# Reading a nanobody's interface with toxin HicA

The binder covers a patch of toxin HicA made of a helix end, neighbouring strands and their connecting loops, where hydrophobic and charged side chains lie close together. The binder is a nanobody (VHH) of 121 residues, and both chains are numbered sequentially, with no antibody numbering scheme.

Target sequence: MDKKEIINKLTNNNKNIKYSYFCNIIESFGFVCKRQRGSHRIYSRIGISELINIQNVNGEVKPYQVKQFLYLVNKYNLEE

Starting nanobody: EVQLVESGGGLVQPGGSLRLSCAASGRTVPIELAGWFRQAPGKGRELVASINWSSGRTYYPDSVEGRFTISRDNAKRMVYLQMNSLRAEDTAVYYCAAEVELTPYTEETYWGQGTQVTVSS

Predicted starting complex, target first:
Amino acid sequence: MDKKEIINKLTNNNKNIKYSYFCNIIESFGFVCKRQRGSHRIYSRIGISELINIQNVNGEVKPYQVKQFLYLVNKYNLEE
Amino acid sequence: EVQLVESGGGLVQPGGSLRLSCAASGRTVPIELAGWFRQAPGKGRELVASINWSSGRTYYPDSVEGRFTISRDNAKRMVYLQMNSLRAEDTAVYYCAAEVELTPYTEETYWGQGTQVTVSS
């Protein structure tokens, strides 16, 4: 799936996003899991100072975590 | 401070190979992530390879997957990029980057000066 299509889908709907699906998405944008503690994964991408903390909540991620990712995509122009 | 110095760039024909090297010197702080970026004229910098220093896990965008290989040598504090099957669109200045842990809760990214790679027939 095209990165722009993925971003459009997440922008239009950030609710009920599966945890494993979202983790695969952010990894496809070059983020690497540095740490996993319980239900949390900490992701970073070289060249980006902000970290992304993704929490598995009953197999899903919270909408604010999707918004945080989308913010970084826009700030760093990651869809290209 | 940590300093990164790239080498190995040059002129190569399409289909050819180059191996870029990046030496990390200065303070001996743990490297957490290393990567290679490239910047073609009039374009922004793009990530072309990264490696998790401890695990060795790598990432490549689709544009270079299967052609480029990042590696590191912990003892020598070196990062390498093996570039095979080079194409004209790979022409760019290539930059080494390393993210180092300054404290358990703080990190800093260092950049090299860049090395030119030109793929031309």

All structures and mutation effects described here are computed, and none is measured. Each design mutates the binder and is compared with the reference, the best design so far, which at first is the starting nanobody.

## Contacts across the target's strands and loops

Q: True or false: p.Glu107Leu, in CDR3, binds less tightly than the reference.

A: False; predicted binding is roughly equal, so Glu107 stays. Its salt bridge to target Lys34 gives way to leucine packing against target Leu51, and binder Glu99 also loses its bridge to Lys34. The hydrophobic gain may offset the electrostatic loss.

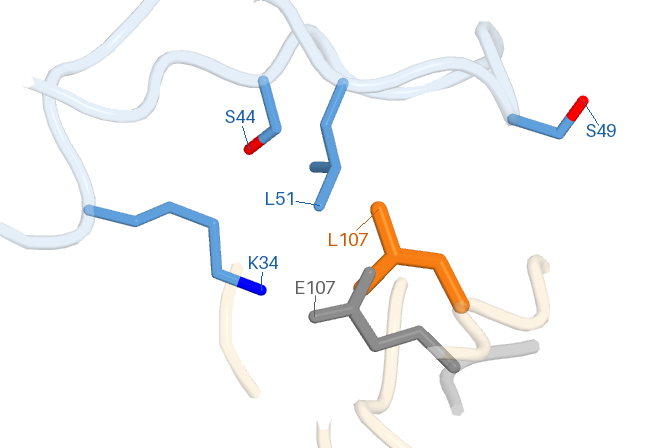
The p.Glu107Leu site near target Lys34 and Leu51, with the old side chain gray, the new one orange and target residues blue. Throughout, dashed lines are the polar contacts of just the one model drawn; the discussion ignores those that don't recur across predictions.

Q: Should p.Leu33Phe, in CDR1, be considered a downgrade?

A: Yes, a predicted downgrade. Leucine rests against target Val32 and Ile46, whereas with phenylalanine the binder cannot be placed reliably. A rigid aromatic ring is probably too bulky here.

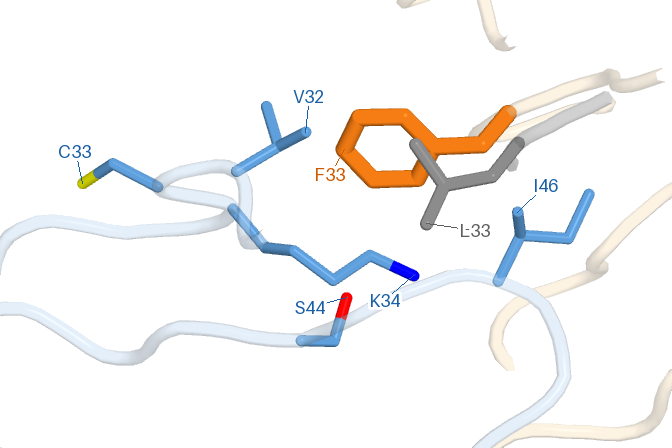
The p.Leu33Phe site with target Val32, Lys34 and Ile46.

Q: True or false: p.Tyr59Gly, in CDR2, would outperform the reference.

A: False, it is expected to underperform. Tyrosine lies against target Phe29 and Gly30, where a helix ends. Glycine has no side chain to cover that surface, which may explain why no dependable binding arrangement emerges.

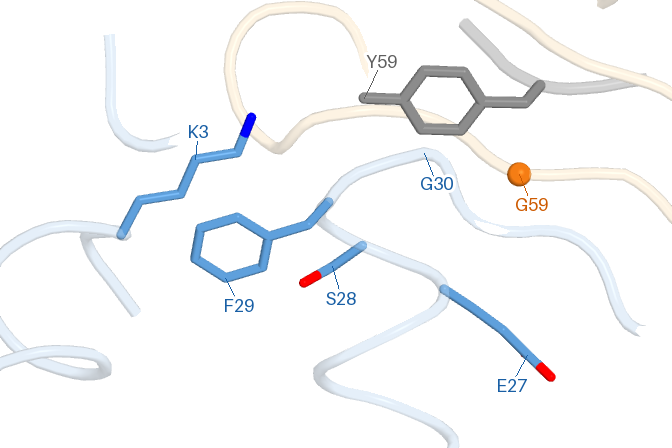
The p.Tyr59Gly site with target Ser28, Phe29 and Gly30.

Q: How would you tag p.Gly35Ala, in CDR1: better, worse or tie?

A: Worse, by prediction. Glycine only grazes target Ile46, yet adding a methyl group leaves the modelled complex uncertain. There may be no spare room beside Ile46.

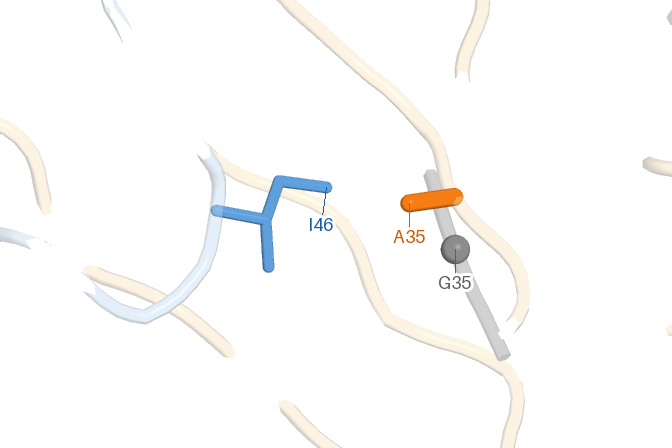
The p.Gly35Ala site beside target Ile46.

Q: What does p.Ala97Pro, at the base of CDR3, do to complex formation?

A: Complex formation is predicted to be disfavoured. Alanine presses against target Ile46, and the proline design finds no convincing placement. Proline restricts the backbone and lacks an amide hydrogen, so it may distort the strand supporting this contact.

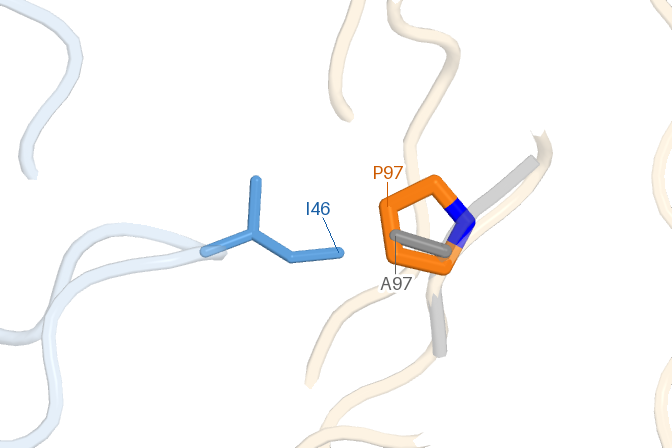
The p.Ala97Pro site beside target Ile46.

Q: Is p.Tyr59Lys, in CDR2, a stronger binder than the reference or a weaker one?

A: A weaker one in the prediction. The packing on target Phe29 and Gly30 again gives way to an unresolved complex. Since both glycine and a long, charged chain fall short, the broad ring of tyrosine seems to be what suits this surface.

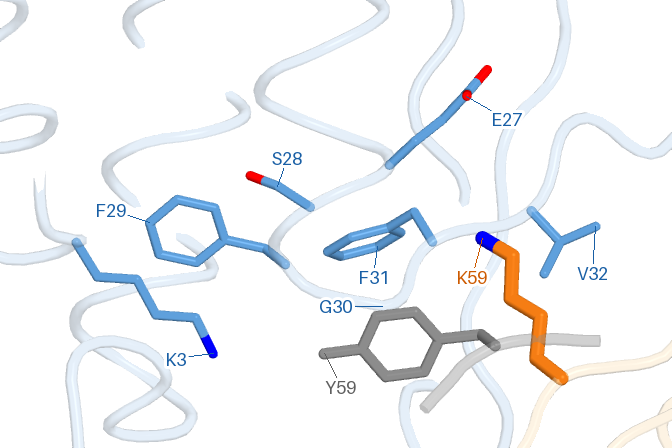
The p.Tyr59Lys site with target Glu27, Phe29 and Gly30.

Q: True or false: p.Glu99Tyr, in CDR3, binds less tightly than the reference.

A: True, it is predicted to bind less tightly, and the starting nanobody remains the reference. Glutamate forms a salt bridge with target Lys34, while the tyrosine design has no trustworthy docking position. This design alone cannot separate lost charge from added bulk.

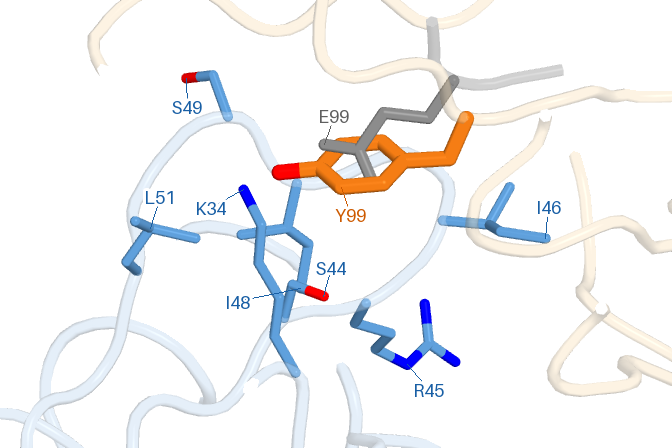
The p.Glu99Tyr site with target Lys34, Ser44 and Ile46.

## CDR2 opposite target Val32 and Glu27

Q: Does p.Asn52Met count as a downgrade?

A: No, it is a predicted upgrade and becomes the reference. Asparagine merely brushes target Val32 and Cys33, whereas methionine packs against Val32. The longer, flexible side chain probably closes a gap to this strand.

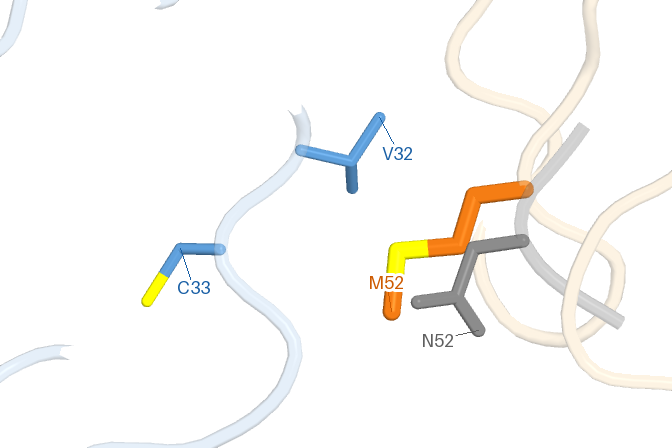
The p.Asn52Met site with target Val32 and Cys33.

Q: True or false: p.Met52Gln would outperform the new reference.

A: True, it is expected to outperform it, and Gln52 is carried forward. Both side chains pack against target Val32, so that contact does not explain the gain. Glutamine has similar reach, and its amide tip may better suit the polar backbone nearby.

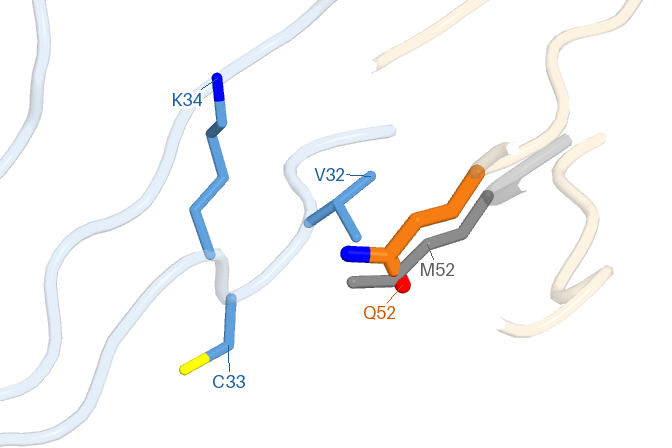
The p.Met52Gln site with target Val32, Cys33 and Lys34.

Q: Is p.Arg57Gln better, worse or a tie?

A: A predicted tie, so Arg57 stays. Arginine makes a salt bridge with target Glu27, and glutamine makes no lasting contact. The bridge appears to add little, as is common for charge pairs exposed to water.

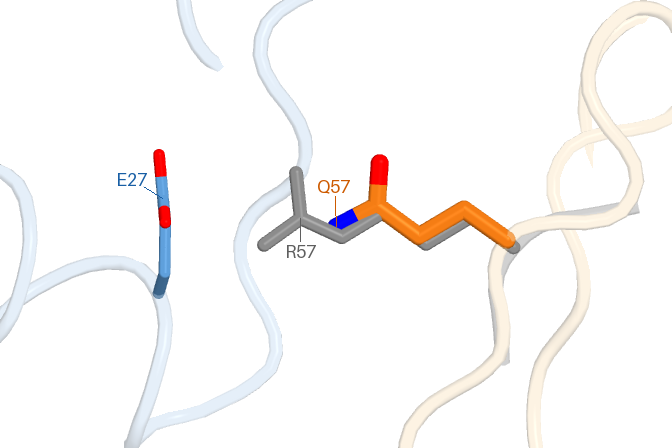
The p.Arg57Gln site with target Glu27.

## CDR3 and CDR1 around target Lys34

Q: What effect do you predict for p.Glu99Ser on complex formation?

A: Complex formation is predicted to be strongly favoured, and this design becomes the reference. Position 99 gives up its salt bridge to target Lys34, and serine only skims target Ile46. Elsewhere, binder Leu33 gains packing on target Ser44 and Arg45, binder Tyr59 gains a hydrogen bond to the backbone of target Ser28, and binder Arg57 loses its bridge to Glu27.

Given the tyrosine result, size probably matters more than charge here: a small residue may let the two surfaces settle together.

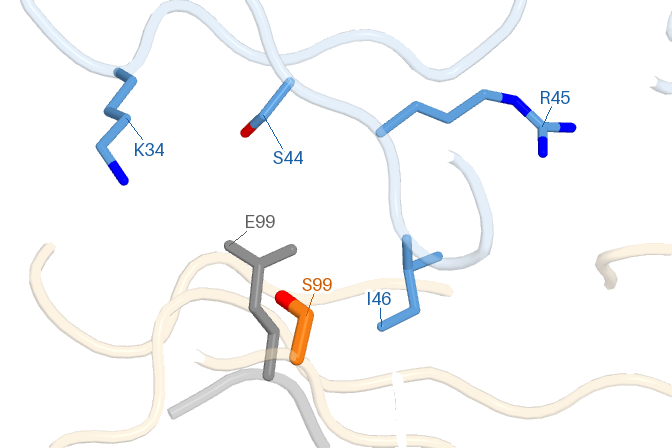
The p.Glu99Ser site with target Lys34, Ser44, Arg45 and Ile46.

Q: Which describes p.Glu108Lys, in CDR3: a stronger binder or a weaker one?

A: Neither; its modelled binding is equivalent, and Glu108 stays. Neither side chain holds a contact with the target, which likely explains why even a charge reversal is tolerated.

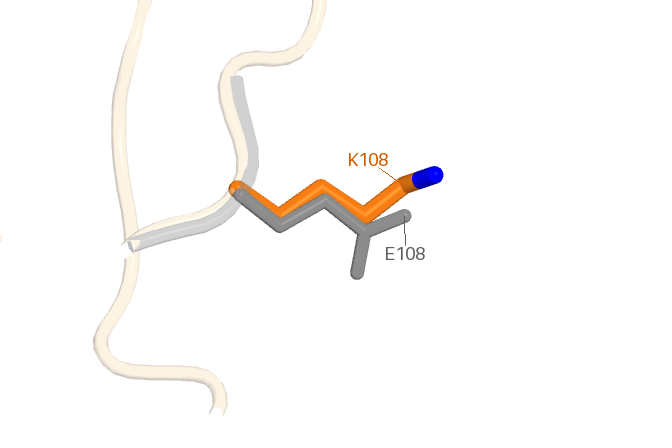
The p.Glu108Lys site, with no target residue close enough to draw.

Q: True or false: p.Glu32Lys, in CDR1, binds less tightly than the reference.

A: True, predicted binding is weaker. Glutamate pairs with target Lys34, while lysine finds no stable partner, and the backbone hydrogen bond from binder Pro104 to target Arg35 also disappears. A positive charge facing Lys34 is plausibly repelled.

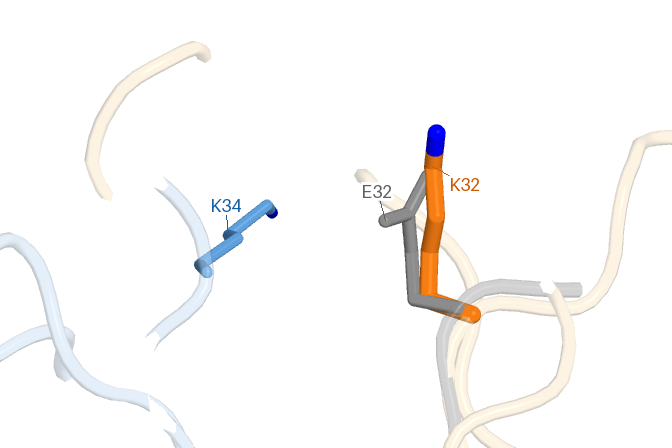
The p.Glu32Lys site with target Lys34.

Q: Is p.Glu32Leu a downgrade from the reference?

A: No, it is predicted to be essentially a lateral move, and Glu32 stays. Leucine replaces the salt bridge with a faint touch on target Lys34. Also lost are the bridge from binder Glu101 to Lys34 and the backbone hydrogen bonds from binder Pro104 to target Arg35 and binder Tyr105 to target Leu51.

The contacts do not explain why this costs so little. The comparison with lysine suggests that avoiding positive charge at position 32 matters more than keeping the bridge.

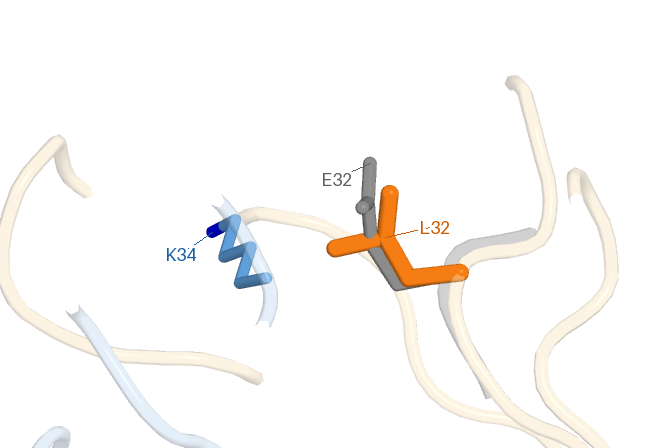
The p.Glu32Leu site with target Lys34.

Q: True or false: p.Leu102Val, in CDR3, would outperform the reference.

A: False, the two are expected to tie, so Leu102 stays. Neither residue engages the target consistently. Binder Glu101 picks up a salt bridge to target Arg35, with no evident benefit.

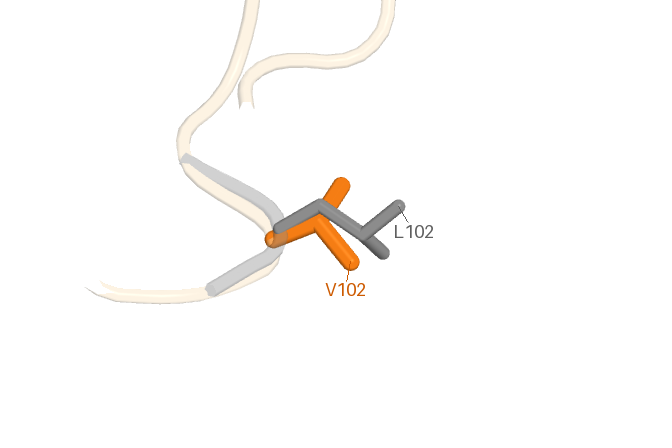
The p.Leu102Val site, with no target residue near enough to show.

## The CDRs along target Cys33, Ile46 and Leu51

Q: Which tag fits p.Gln52Val, in CDR2: better, worse or tie?

A: Worse, as computed. In the current reference, glutamine both packs against target Val32 and hydrogen bonds to the backbone of target Cys33, but valine keeps only the packing. Binder Arg57 regains its bridge to Glu27, while binder Glu101 loses its bridge to Lys34. Taken with asparagine and methionine, this suggests that position 52 benefits from both reach and a polar tip.

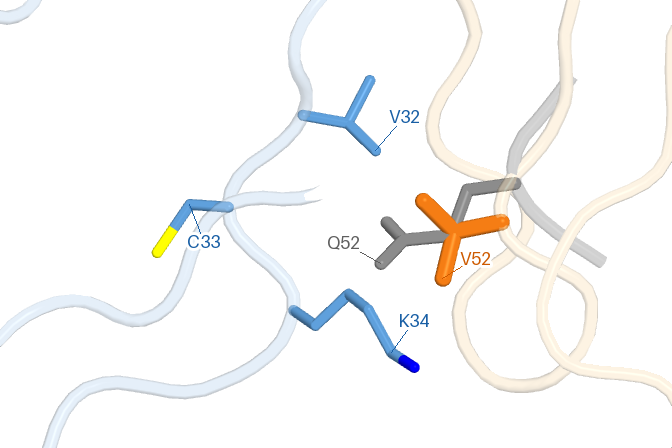
The p.Gln52Val site with target Val32, Cys33 and Lys34.

Q: How does p.Ala34Leu, in CDR1, affect complex formation?

A: It is predicted to disfavour it. Leucine touches target Ile46 only lightly, as alanine does, and binder Glu32 loses its salt bridge to target Lys34. The extra bulk adds no packing and may push CDR1 out of position.

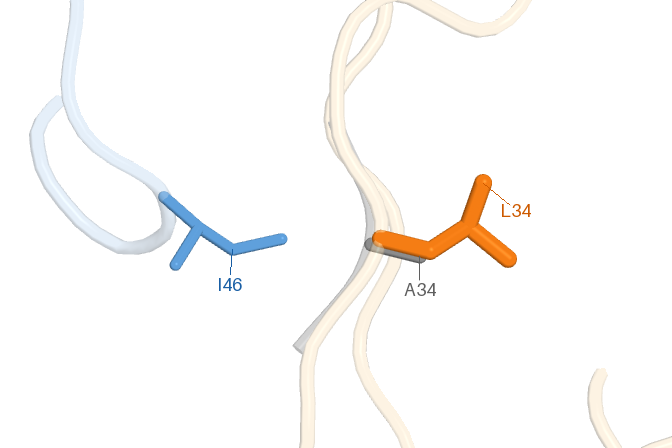
The p.Ala34Leu site beside target Ile46.

Q: Does p.Thr106His, in CDR3, make a stronger binder or a weaker one?

A: Neither; predicted binding is equivalent, and Thr106 stays. Threonine lightly touches target Ser49 and Leu51, and histidine only Ser49. Binder Glu101 again gains a bridge to target Arg35 without an overall gain. This side chain seems peripheral to the interface.

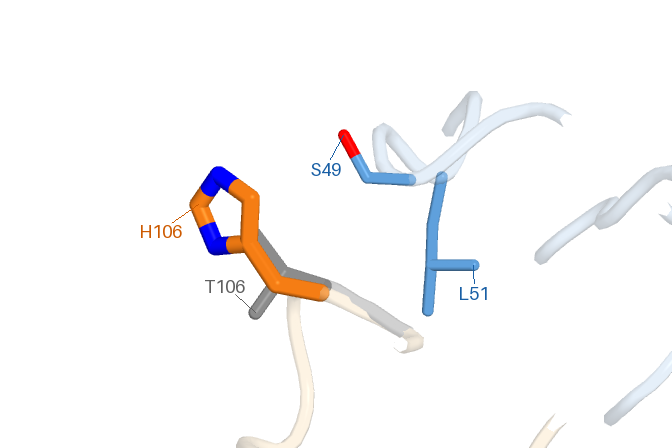
The p.Thr106His site with target Ser49 and Leu51.

Q: True or false: p.Tyr105Ser, in CDR3, binds less tightly than the reference.

A: False; modelled binding is roughly equal, and Tyr105 stays. Both residues make the same backbone-to-backbone hydrogen bond with target Leu51. That bond needs no particular side chain, which probably makes the ring dispensable.

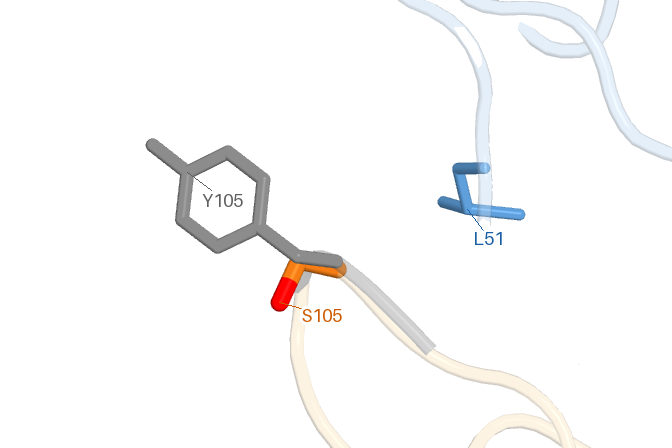
The p.Tyr105Ser site with target Leu51.

## The whole interface

The best design is p.Asn52Gln/p.Glu99Ser relative to the starting nanobody. It is predicted to bind far better than the start, and its interface is modelled with confidence.

Final nanobody: EVQLVESGGGLVQPGGSLRLSCAASGRTVPIELAGWFRQAPGKGRELVASIQWSSGRTYYPDSVEGRFTISRDNAKRMVYLQMNSLRAEDTAVYYCAASVELTPYTEETYWGQGTQVTVSS

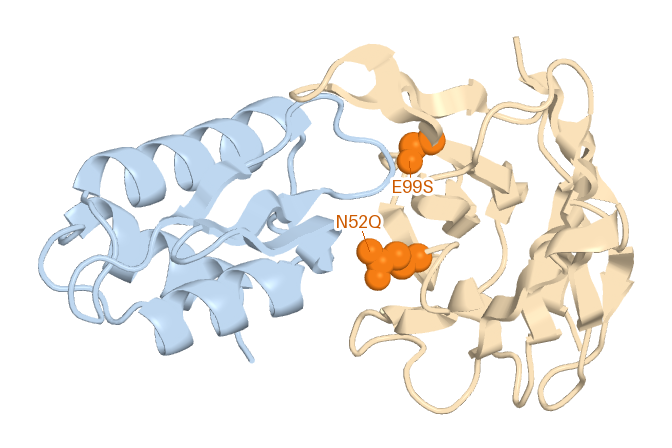
The final complex, with the target pale blue, the binder pale orange and the side chains that differ from the start as orange spheres.

The predictions favour a snug hydrophobic seat for target Ile46, formed by binder Leu33, Ala97 and the framework residues Phe37 and Leu47, although the last two were never varied. Nearby positions do best when small: glycine at 35, alanine at 34 and especially serine at 99. Avoid added bulk around this seat, and proline at 97.

In binder CDR2, the predictions favour tyrosine at 59, covering target Ser28 to Gly30 and hydrogen bonding to target Lys3 and the Ser28 backbone. At 52 they favour glutamine, which reaches target Val32 and bonds to the Cys33 backbone.

Binder Glu32, Glu101 and Glu107 pair with target Lys34, and CDR3 makes hydrogen bonds involving backbone atoms with target Arg35, Gly47, Ser49 and Leu51. Individual salt bridges appear replaceable, but positive charge at binder position 32 is disfavoured. Positions 57, 102, 105, 106, 107 and 108 tolerate the mutations tried. Overall, the predictions favour close shape fit around target Ile46 and well-placed hydrogen bonds over additional charge pairs.